# Shaping a nanobody against a NadR/Ttd14 AAA domain protein

The target, a NadR/Ttd14 AAA domain-containing protein from Pseudomonadota, or possibly one domain of it: MSMKLDPACFRVVITGSESTGKTSLATELAAFFGCPASPEAARLYVEDHPRALTVHDVEPIAQRQTELLQTAIQAGKNLVIHDTDLWSTVLYADYYYRYRSDSLCRDAEALSADLYLLCDIDLPWMPDPPFRDQGESDNRAVLHARFIEMLNRHRLSWVTISGLGEERIDLAIRTVEAACRTQGVLT

The starting nanobody: QVQLQESGGGLVAAGGSLRLSCAASGNKDKFNAMGWYRQAPGKERELVASITIFGIAAYADSVKGRFTISRDNAKNTVYLAMASLKPEDTAVYYCAAGWGGINPRNVSRHFPPDYWGQGTQVTVSS

Folding the sequences together gives this model.
Amino acid sequence: MSMKLDPACFRVVITGSESTGKTSLATELAAFFGCPASPEAARLYVEDHPRALTVHDVEPIAQRQTELLQTAIQAGKNLVIHDTDLWSTVLYADYYYRYRSDSLCRDAEALSADLYLLCDIDLPWMPDPPFRDQGESDNRAVLHARFIEMLNRHRLSWVTISGLGEERIDLAIRTVEAACRTQGVLT
Amino acid sequence: QVQLQESGGGLVAAGGSLRLSCAASGNKDKFNAMGWYRQAPGKERELVASITIFGIAAYADSVKGRFTISRDNAKNTVYLAMASLKPEDTAVYYCAAGWGGINPRNVSRHFPPDYWGQGTQVTVSS
Repeated sequence: MSMKLDPACFRVVITGSESTGKTSLATELAAFFGCPASPEAARLYVEDHPRALTVHDVEPIAQRQTELLQTAIQAGKNLVIHDTDLWSTVLYADYYYRYRSDSLCRDAEALSADLYLLCDIDLPWMPDPPFRDQGESDNRAVLHARFIEMLNRHRLSWVTISGLGEERIDLAIRTVEAACRTQGVLT
Repeated sequence: QVQLQESGGGLVAAGGSLRLSCAASGNKDKFNAMGWYRQAPGKERELVASITIFGIAAYADSVKGRFTISRDNAKNTVYLAMASLKPEDTAVYYCAAGWGGINPRNVSRHFPPDYWGQGTQVTVSS
């Protein structure tokens, strides 16, 4: 049976490295379109387990991410916004722990979205504060390139969302509107 | 075998208009991105415009407001409507396609084409 439960449902994933405003963008898009959304499982997991993550957390996070994606899809709307998906779990598991699971990759593929909005690391001379966990410019640039490589390798449709404040939100809204119009999705 | 076939090039007076077309064939999956590059004599090939399967377009600053890229997914074809042409637009225009995405704010990033057309000459006379 297909992991995709509603082929008429258009799904958009907000993805990218940490500290790029993914969660706020996903929240604003879902509010603007009045559509279901799913949160990032890793964020919720860390709130429940306030400690450094290890490789043993990868599969529990993946299971929770799967459940969150499926819950949003089953809400019965023609548009769904996801704050990340299993492809983020695949990438981070490999990057931080060198953990590579064929079943995780198959699950990520089966639950792939229609459109990926890749949050830019925003202007090379506007660095993040130096004391954030994954906010250093060098780490974000490496992860950003890794996301692009992964999206390309798996032939996922993606667009970079860049800019600051309202311009960033407006670009994301226009991008989703254009995609919905092209696919005949009523918003 | 994937092929990209350009048409619509030619000679046009400054201020004139031209419409390029590029039909793709032989691809099993539709390309995420299609676009146009150009190369003037002695210059490096540069991205002119690109468009995703969902109609999201990006333009080089030098052509913004004058060129319009569009795409017909059913015909597997991309178009470049060029208006207000200038002599500096003279170049060989290449159709390009691939599975990478686009960056609407920086056309020089994030569109590595997997396939190229043979090119079509556009010459703008003063």

Numbering runs sequentially along each chain, without an antibody scheme. The site centres on a target strand, Trp158 to Thr160, with its flanking loops and nearby helices. The binder's CDR3 lies along this strand, with Ile102 hydrogen-bonded backbone to backbone with target Thr160. From CDR2, Phe54 sits in a patch that includes target Phe10, Leu115 and Ala179, while CDR1 reaches target Ser157.

All structures and binding changes here come from computer prediction, and none is measured in a laboratory.

## 1. Arg105 to Asn

Problem: Arg105 in CDR3 forms a salt bridge with target Glu167, rests against Ser162 and hydrogen-bonds to its backbone. What happens with a shorter, neutral Asn?

Solution: The predicted effect is positive, and the mutation is kept. Asn105 gives up the salt bridge but hydrogen-bonds to target Ser162. A compact polar group may serve here at less cost in flexibility.

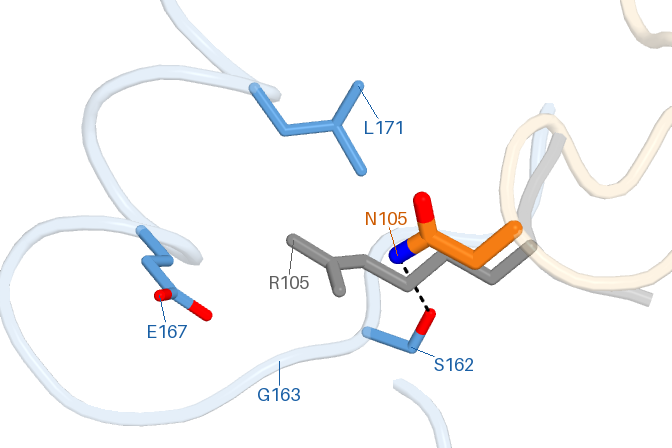
Arg105 to Asn, with the old side chain gray, the new one orange, and target Ser162, Gly163, Glu167 and Leu171 blue. Each close-up shows one of several predicted models, with close polar atoms joined by dashes; the text goes by what most predictions agree on, which may be fewer bonds.

## 2. Asn32 to Arg

Problem: Asn32 in CDR1 hydrogen-bonds to target Ser157. Can Arg, a longer donor, take over?

Solution: The variant ranks far lower and is dropped. It has no reliable predicted pose, so we can only infer that Arg is too long, or is repelled by nearby target Arg155.

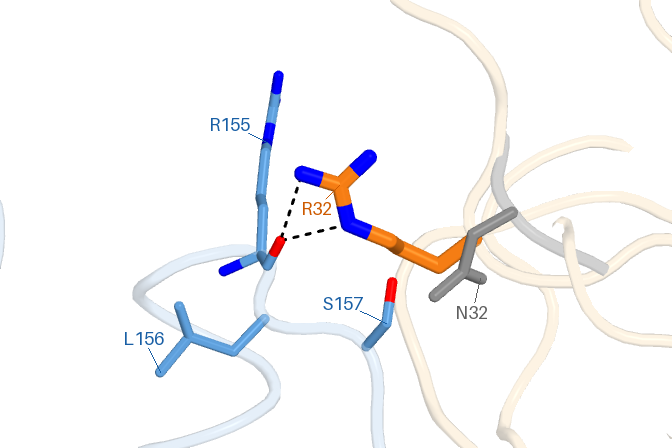
Asn32 to Arg beside target Arg155, Leu156 and Ser157.

## 3. Gly101 to Trp

Problem: Gly101 in CDR3 only grazes target Asn152 and Trp158. What does a large aromatic side chain do here?

Solution: It is predicted to be very harmful, so Gly stays. The binder cannot be placed with confidence, perhaps because bulk here disturbs the pairing of neighbouring Ile102 with the target strand.

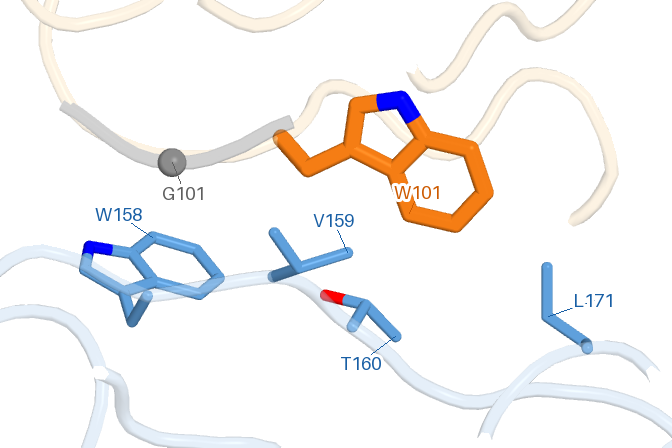
Gly101 to Trp with target Trp158, Val159, Thr160 and Leu171.

## 4. Phe54 to His, Gly100 to Met, Gly101 to Phe

Problem: Phe54 nestles against target Phe10, Leu115, Ala179 and Gln183, with a backbone hydrogen bond to Thr182. Both CDR3 glycines brush target Asn152 and Trp158. How do a more polar ring and a bulkier loop fare?

Solution: The predicted effect is strongly negative, and nothing is kept. No trustworthy pose emerges. Replacing Gly101 might suffice to explain this, so the other mutations cannot be judged separately.

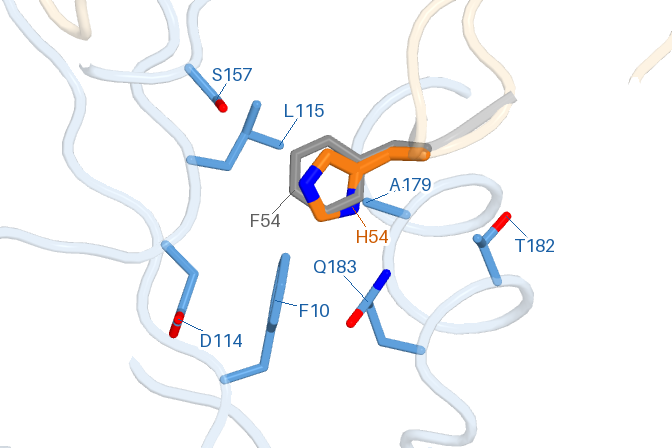
Phe54 to His, overlaid on the earlier pose, among target residues including Phe10, Leu115 and Ala179.

## 5. Ile53 to Thr, Gly101 to Ile

Problem: Ile53 in CDR2 just reaches target Thr182, and Gly101 skims target Asn152 and Trp158. What if the first becomes polar and the second branched and hydrophobic?

Solution: We expect a much weaker binder and discard the pair. Its placement is uncertain. Gly101 is again the suspect, though Thr53 is not tested alone.

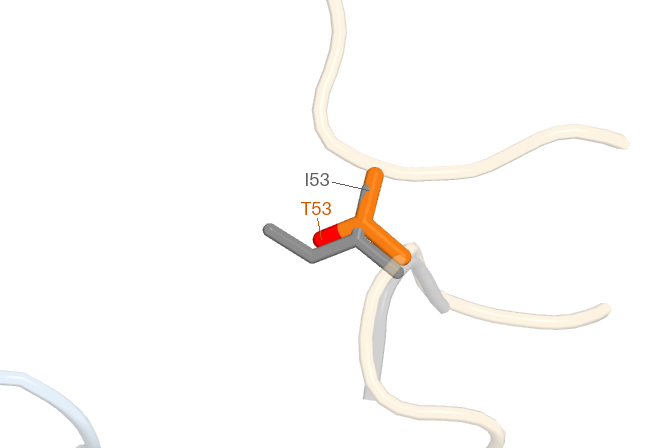
Ile53 to Thr, overlaid on the earlier pose, with no target residue close enough to draw.

## 6. Asn32 to Arg, Phe54 to Leu, Asp114 to Gly

Problem: Asn32 bonds to target Ser157, Phe54 occupies its largely hydrophobic patch, and the binder's own Asp114, in CDR3, lightly touches target Arg155. What comes of changing them together?

Solution: This design ranks far below the best design so far and is set aside. It finds no convincing pose. Arg32 alone does similar damage in step 2, so we learn little about Leu54 or Gly114.

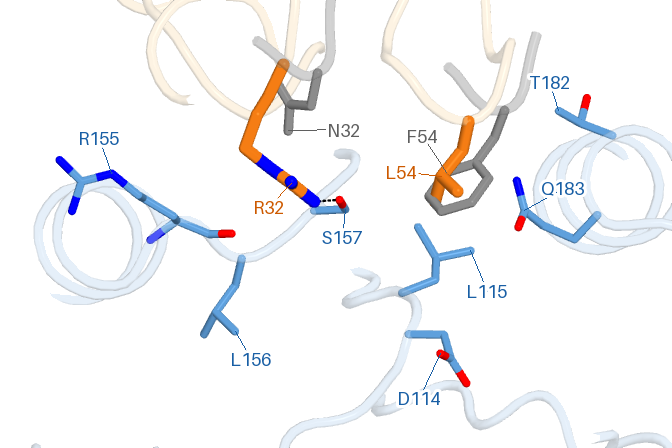
Phe54 to Leu and Asn32 to Arg near target Leu115, Arg155, Ser157 and Thr182.

## 7. Ala33 to Val

Problem: Ala33 in CDR1 makes no lasting contact with the target. Does a slightly larger side chain matter?

Solution: Val is predicted to be helpful and is carried forward. It makes no lasting contact either, and the only addition is binder Lys30 approaching the like-charged target Arg155. The contacts do not explain the gain; Val may steady the loop from within.

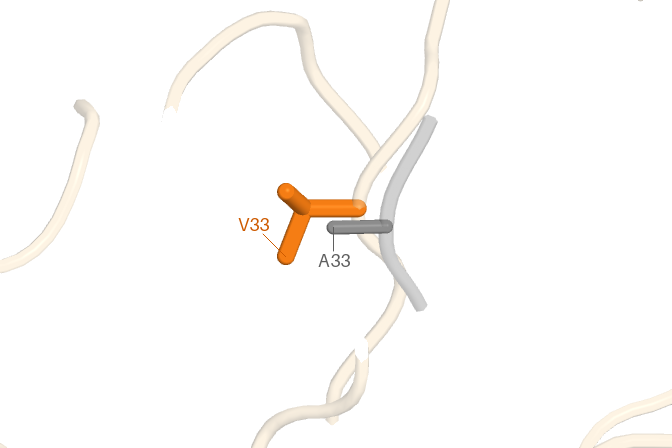
Ala33 to Val, with no target residue within drawing range.

## 8. Asn103 to Asp, His110 to Tyr

Problem: In CDR3, Asn103 leans on target Thr160. His110, initially against target Ile148 and Trp158, has no stable contact in the best design so far. What do an acid and a larger ring bring?

Solution: The design ranks higher, and both mutations stay. Tyr110 lies against target Ile148, Trp158 and Thr160 and hydrogen-bonds to His144. Asp103 still touches Thr160 but sits near target Asp120, a like charge.

Elsewhere, binder Ile56 and Ile102 gain packing with target Leu115 and Val159, respectively. Binder Asp29 loses its backbone hydrogen bond to target Arg155, and Asn105 its bond to the target Ser162 backbone. Tyr, offering both a nonpolar face and a hydroxyl, plausibly drives the gain, but this step cannot separate the mutations.

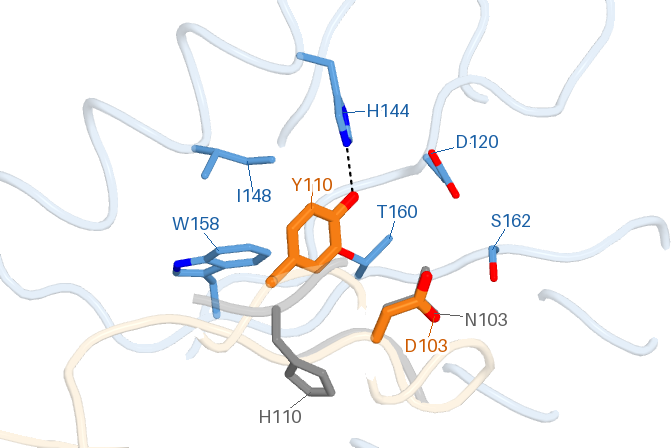
His110 to Tyr and Asn103 to Asp with target Asp120, His144, Ile148, Trp158 and Thr160.

## 9. Pro104 to Leu

Problem: Pro104 in CDR3 rests on target Val159 and Leu171. How does a larger, more flexible hydrophobic residue compare?

Solution: The variant is expected to be a weaker binder, so Pro remains. Leu104 keeps only Leu171, while binder Ile102 and Asp103 lose packing along the target strand. Backbone hydrogen bonds gained by binder Asp29 and Ile102 apparently do not compensate. Proline's ring probably holds the loop in a fitting shape.

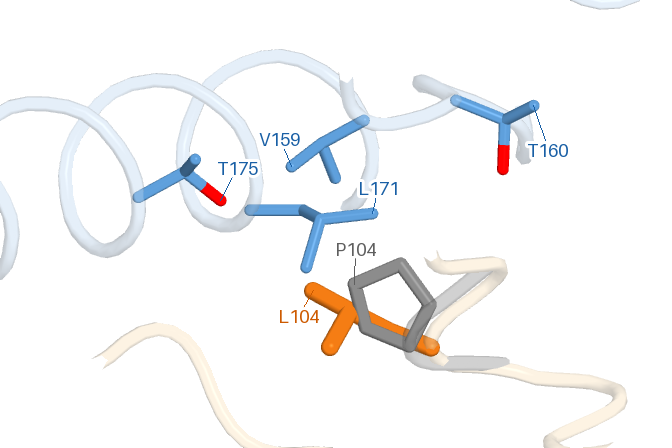
Pro104 to Leu beside target Val159, Thr160, Leu171 and Thr175.

## 10. Asn32 to Ser, Gly101 to Arg, Asn105 to Ser

Problem: Asn32 now only brushes target Leu156 and Ser157, Gly101 grazes target Asn152 and Trp158, and Asn105 bonds to target Ser162. What follows from shortening both asparagines and adding an Arg?

Solution: The combination is predicted to be very harmful and is rejected. No dependable pose is found. The result fits a need for Gly101, although the serines may contribute.

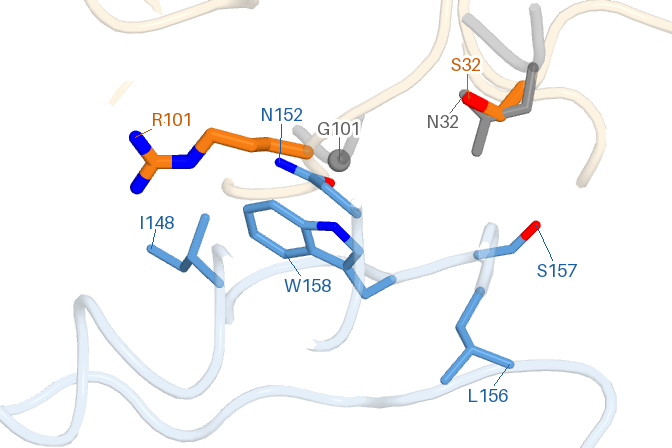
Gly101 to Arg and Asn32 to Ser, overlaid on the earlier pose, near target Asn152, Ser157 and Trp158.

## 11. Arg109 to His, Tyr110 to Met

Problem: Arg109 in CDR3 forms a salt bridge with target Asp120, while Tyr110 engages target His144, Ile148, Trp158 and Thr160. Can His and Met fill these roles?

Solution: The predicted effect is negative, and neither is kept. His109 scarcely reaches target Trp158, Met110 holds no steady contact, and binder Phe54, Ile56 and Ile102 lose some packing. Losing the charge pair, the aromatic fit or both is the likely cause.

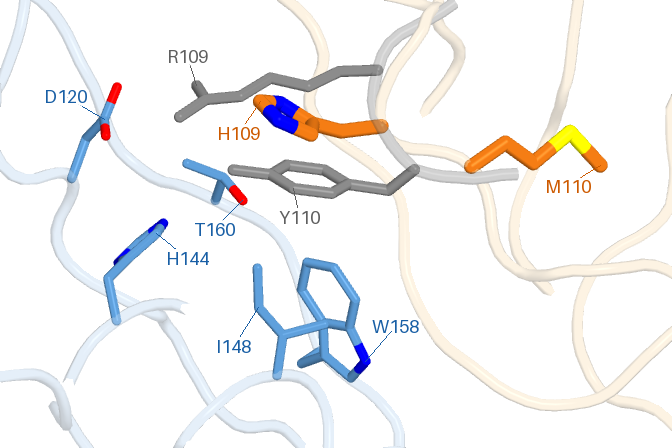
Tyr110 to Met and Arg109 to His with target Asp120, His144, Ile148, Trp158 and Thr160.

## 12. Lys30 to Gln

Problem: Lys30 in CDR1 sits close to target Arg155, positive beside positive. What does removing its charge do?

Solution: The mutation is predicted to be harmless but no real help, so Lys stays. Gln30 grazes Arg155, and binder Asp29 regains its backbone hydrogen bond there. The repulsion is probably minor, perhaps screened by water.

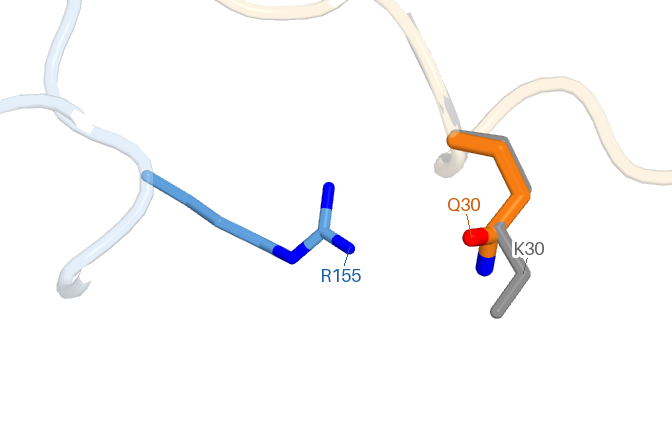
Lys30 to Gln beside target Arg155.

## 13. Gly101 to Leu

Problem: Gly101 still makes only glancing contact with target Asn152 and Trp158. How does Leu fare on its own?

Solution: It ranks far lower and is dropped. As with every Gly101 replacement tried, the pose is unreliable. The loop may lack room here or need a backbone bend that glycine adopts most easily.

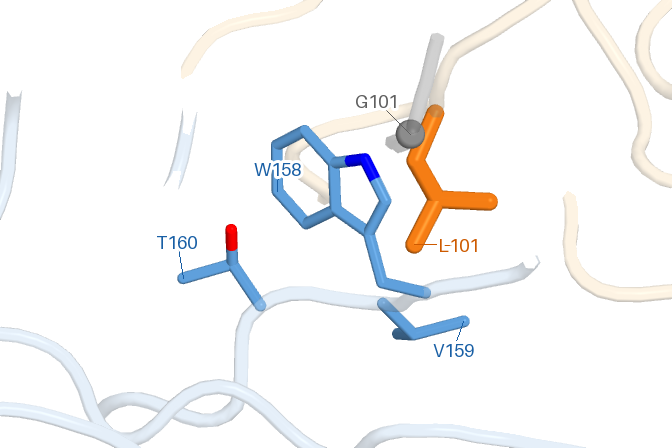
Gly101 to Leu with target Trp158, Val159 and Thr160.

## 14. Ile53 to Tyr, Trp99 to Ala

Problem: Ile53 skims target Ser157 and Thr182, and Trp99 in CDR3 lies against target Arg155. What if one position gains a ring and the other loses one?

Solution: The predicted effect is about neutral, and the pair is not adopted. Tyr53 and Ala99 touch the target only lightly. Binder Asn32 gains contacts with target Arg155 and Ser157, while binder Ile56 leaves target Leu115. Trp99 looks dispensable, unless other changes mask its loss.

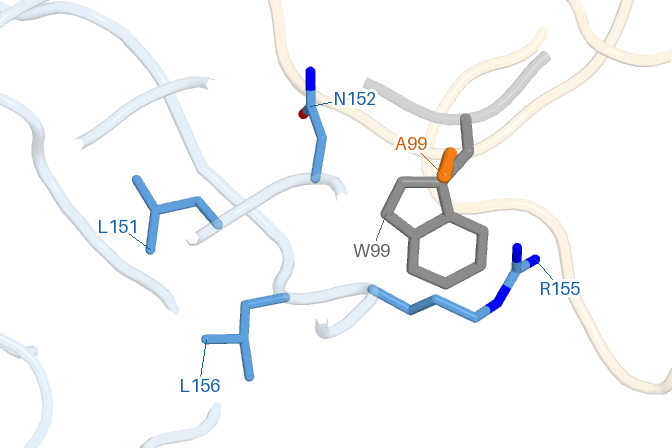
Trp99 to Ala near target Leu151, Asn152, Arg155 and Leu156.

## 15. Lys28 to Ser, Ala57 to Thr, Pro112 to Ile

Problem: These residues lie in CDR1, CDR2 and CDR3, respectively, and none consistently touches the target. What does changing them all do?

Solution: The result is expected to be a stronger binder, and all are kept. The new residues make no steady target contact either. However, binder Asn32 now hydrogen-bonds to the backbone of target Arg155 and Leu156 and rests on Ser157, while binder Ile56 and Ile102 lose their packing with target Leu115 and Val159. An indirect adjustment of the loops is plausible, but no single mutation can take credit.

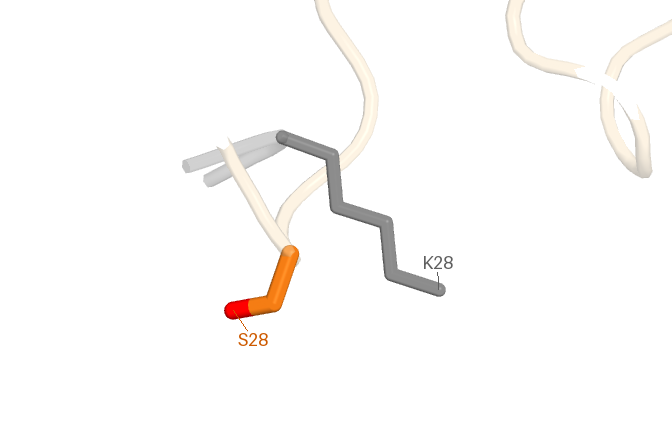
Lys28 to Ser, with the old binder overlaid on the new pose and no target residue close enough to draw.

## What this target wants from a binder

The best design overall comes from step 15. It carries Lys28 to Ser, Ala33 to Val, Ala57 to Thr, Asn103 to Asp, Arg105 to Asn, His110 to Tyr and Pro112 to Ile. It ranks far higher than the start, with a confidently predicted interface.

Its sequence: QVQLQESGGGLVAAGGSLRLSCAASGNSDKFNVMGWYRQAPGKERELVASITIFGITAYADSVKGRFTISRDNAKNTVYLAMASLKPEDTAVYYCAAGWGGIDPNNVSRYFIPDYWGQGTQVTVSS

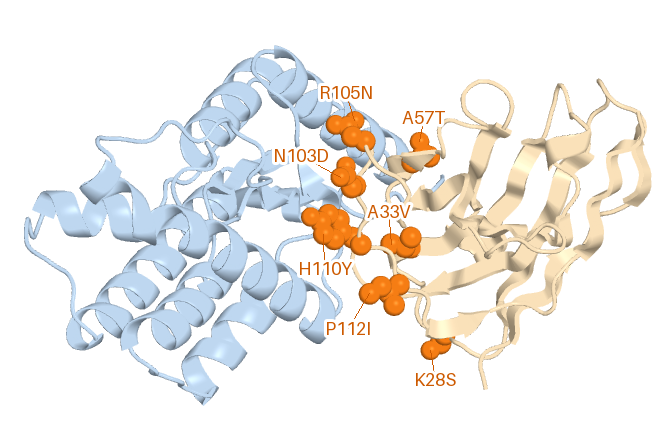
The final complex, with the target pale blue, the binder pale orange, and side chains that differ from the start as orange spheres.

The predictions favor a CDR3 fitted closely to the target strand: glycine at 101, backbone pairing from Ile102 to target Trp158 and Thr160, and proline at 104 against target Val159 and Leu171. Around this core, they favor a short polar residue at 105 for target Ser162, and Arg109 together with Tyr110, the first pairing with target Asp120 and the second covering target Ile148 and Trp158.

The highest-ranking design also keeps hydrophobic Phe54 against target Phe10, Leu115 and Ala179, Ile56 against target Val159 and Thr175, and a compact hydrogen-bonding Asn32 beside the target's Arg155 loop. Neither Phe54 nor Ile56 is tested in isolation.

The predictions argue against bulk at binder position 101, Arg at 32, Leu at 104, and giving up Arg109 and Tyr110 together. They are more tolerant at Lys30 and apparently at Ile53 and Trp99, and they reward some changes outside the contact surface, such as Val33.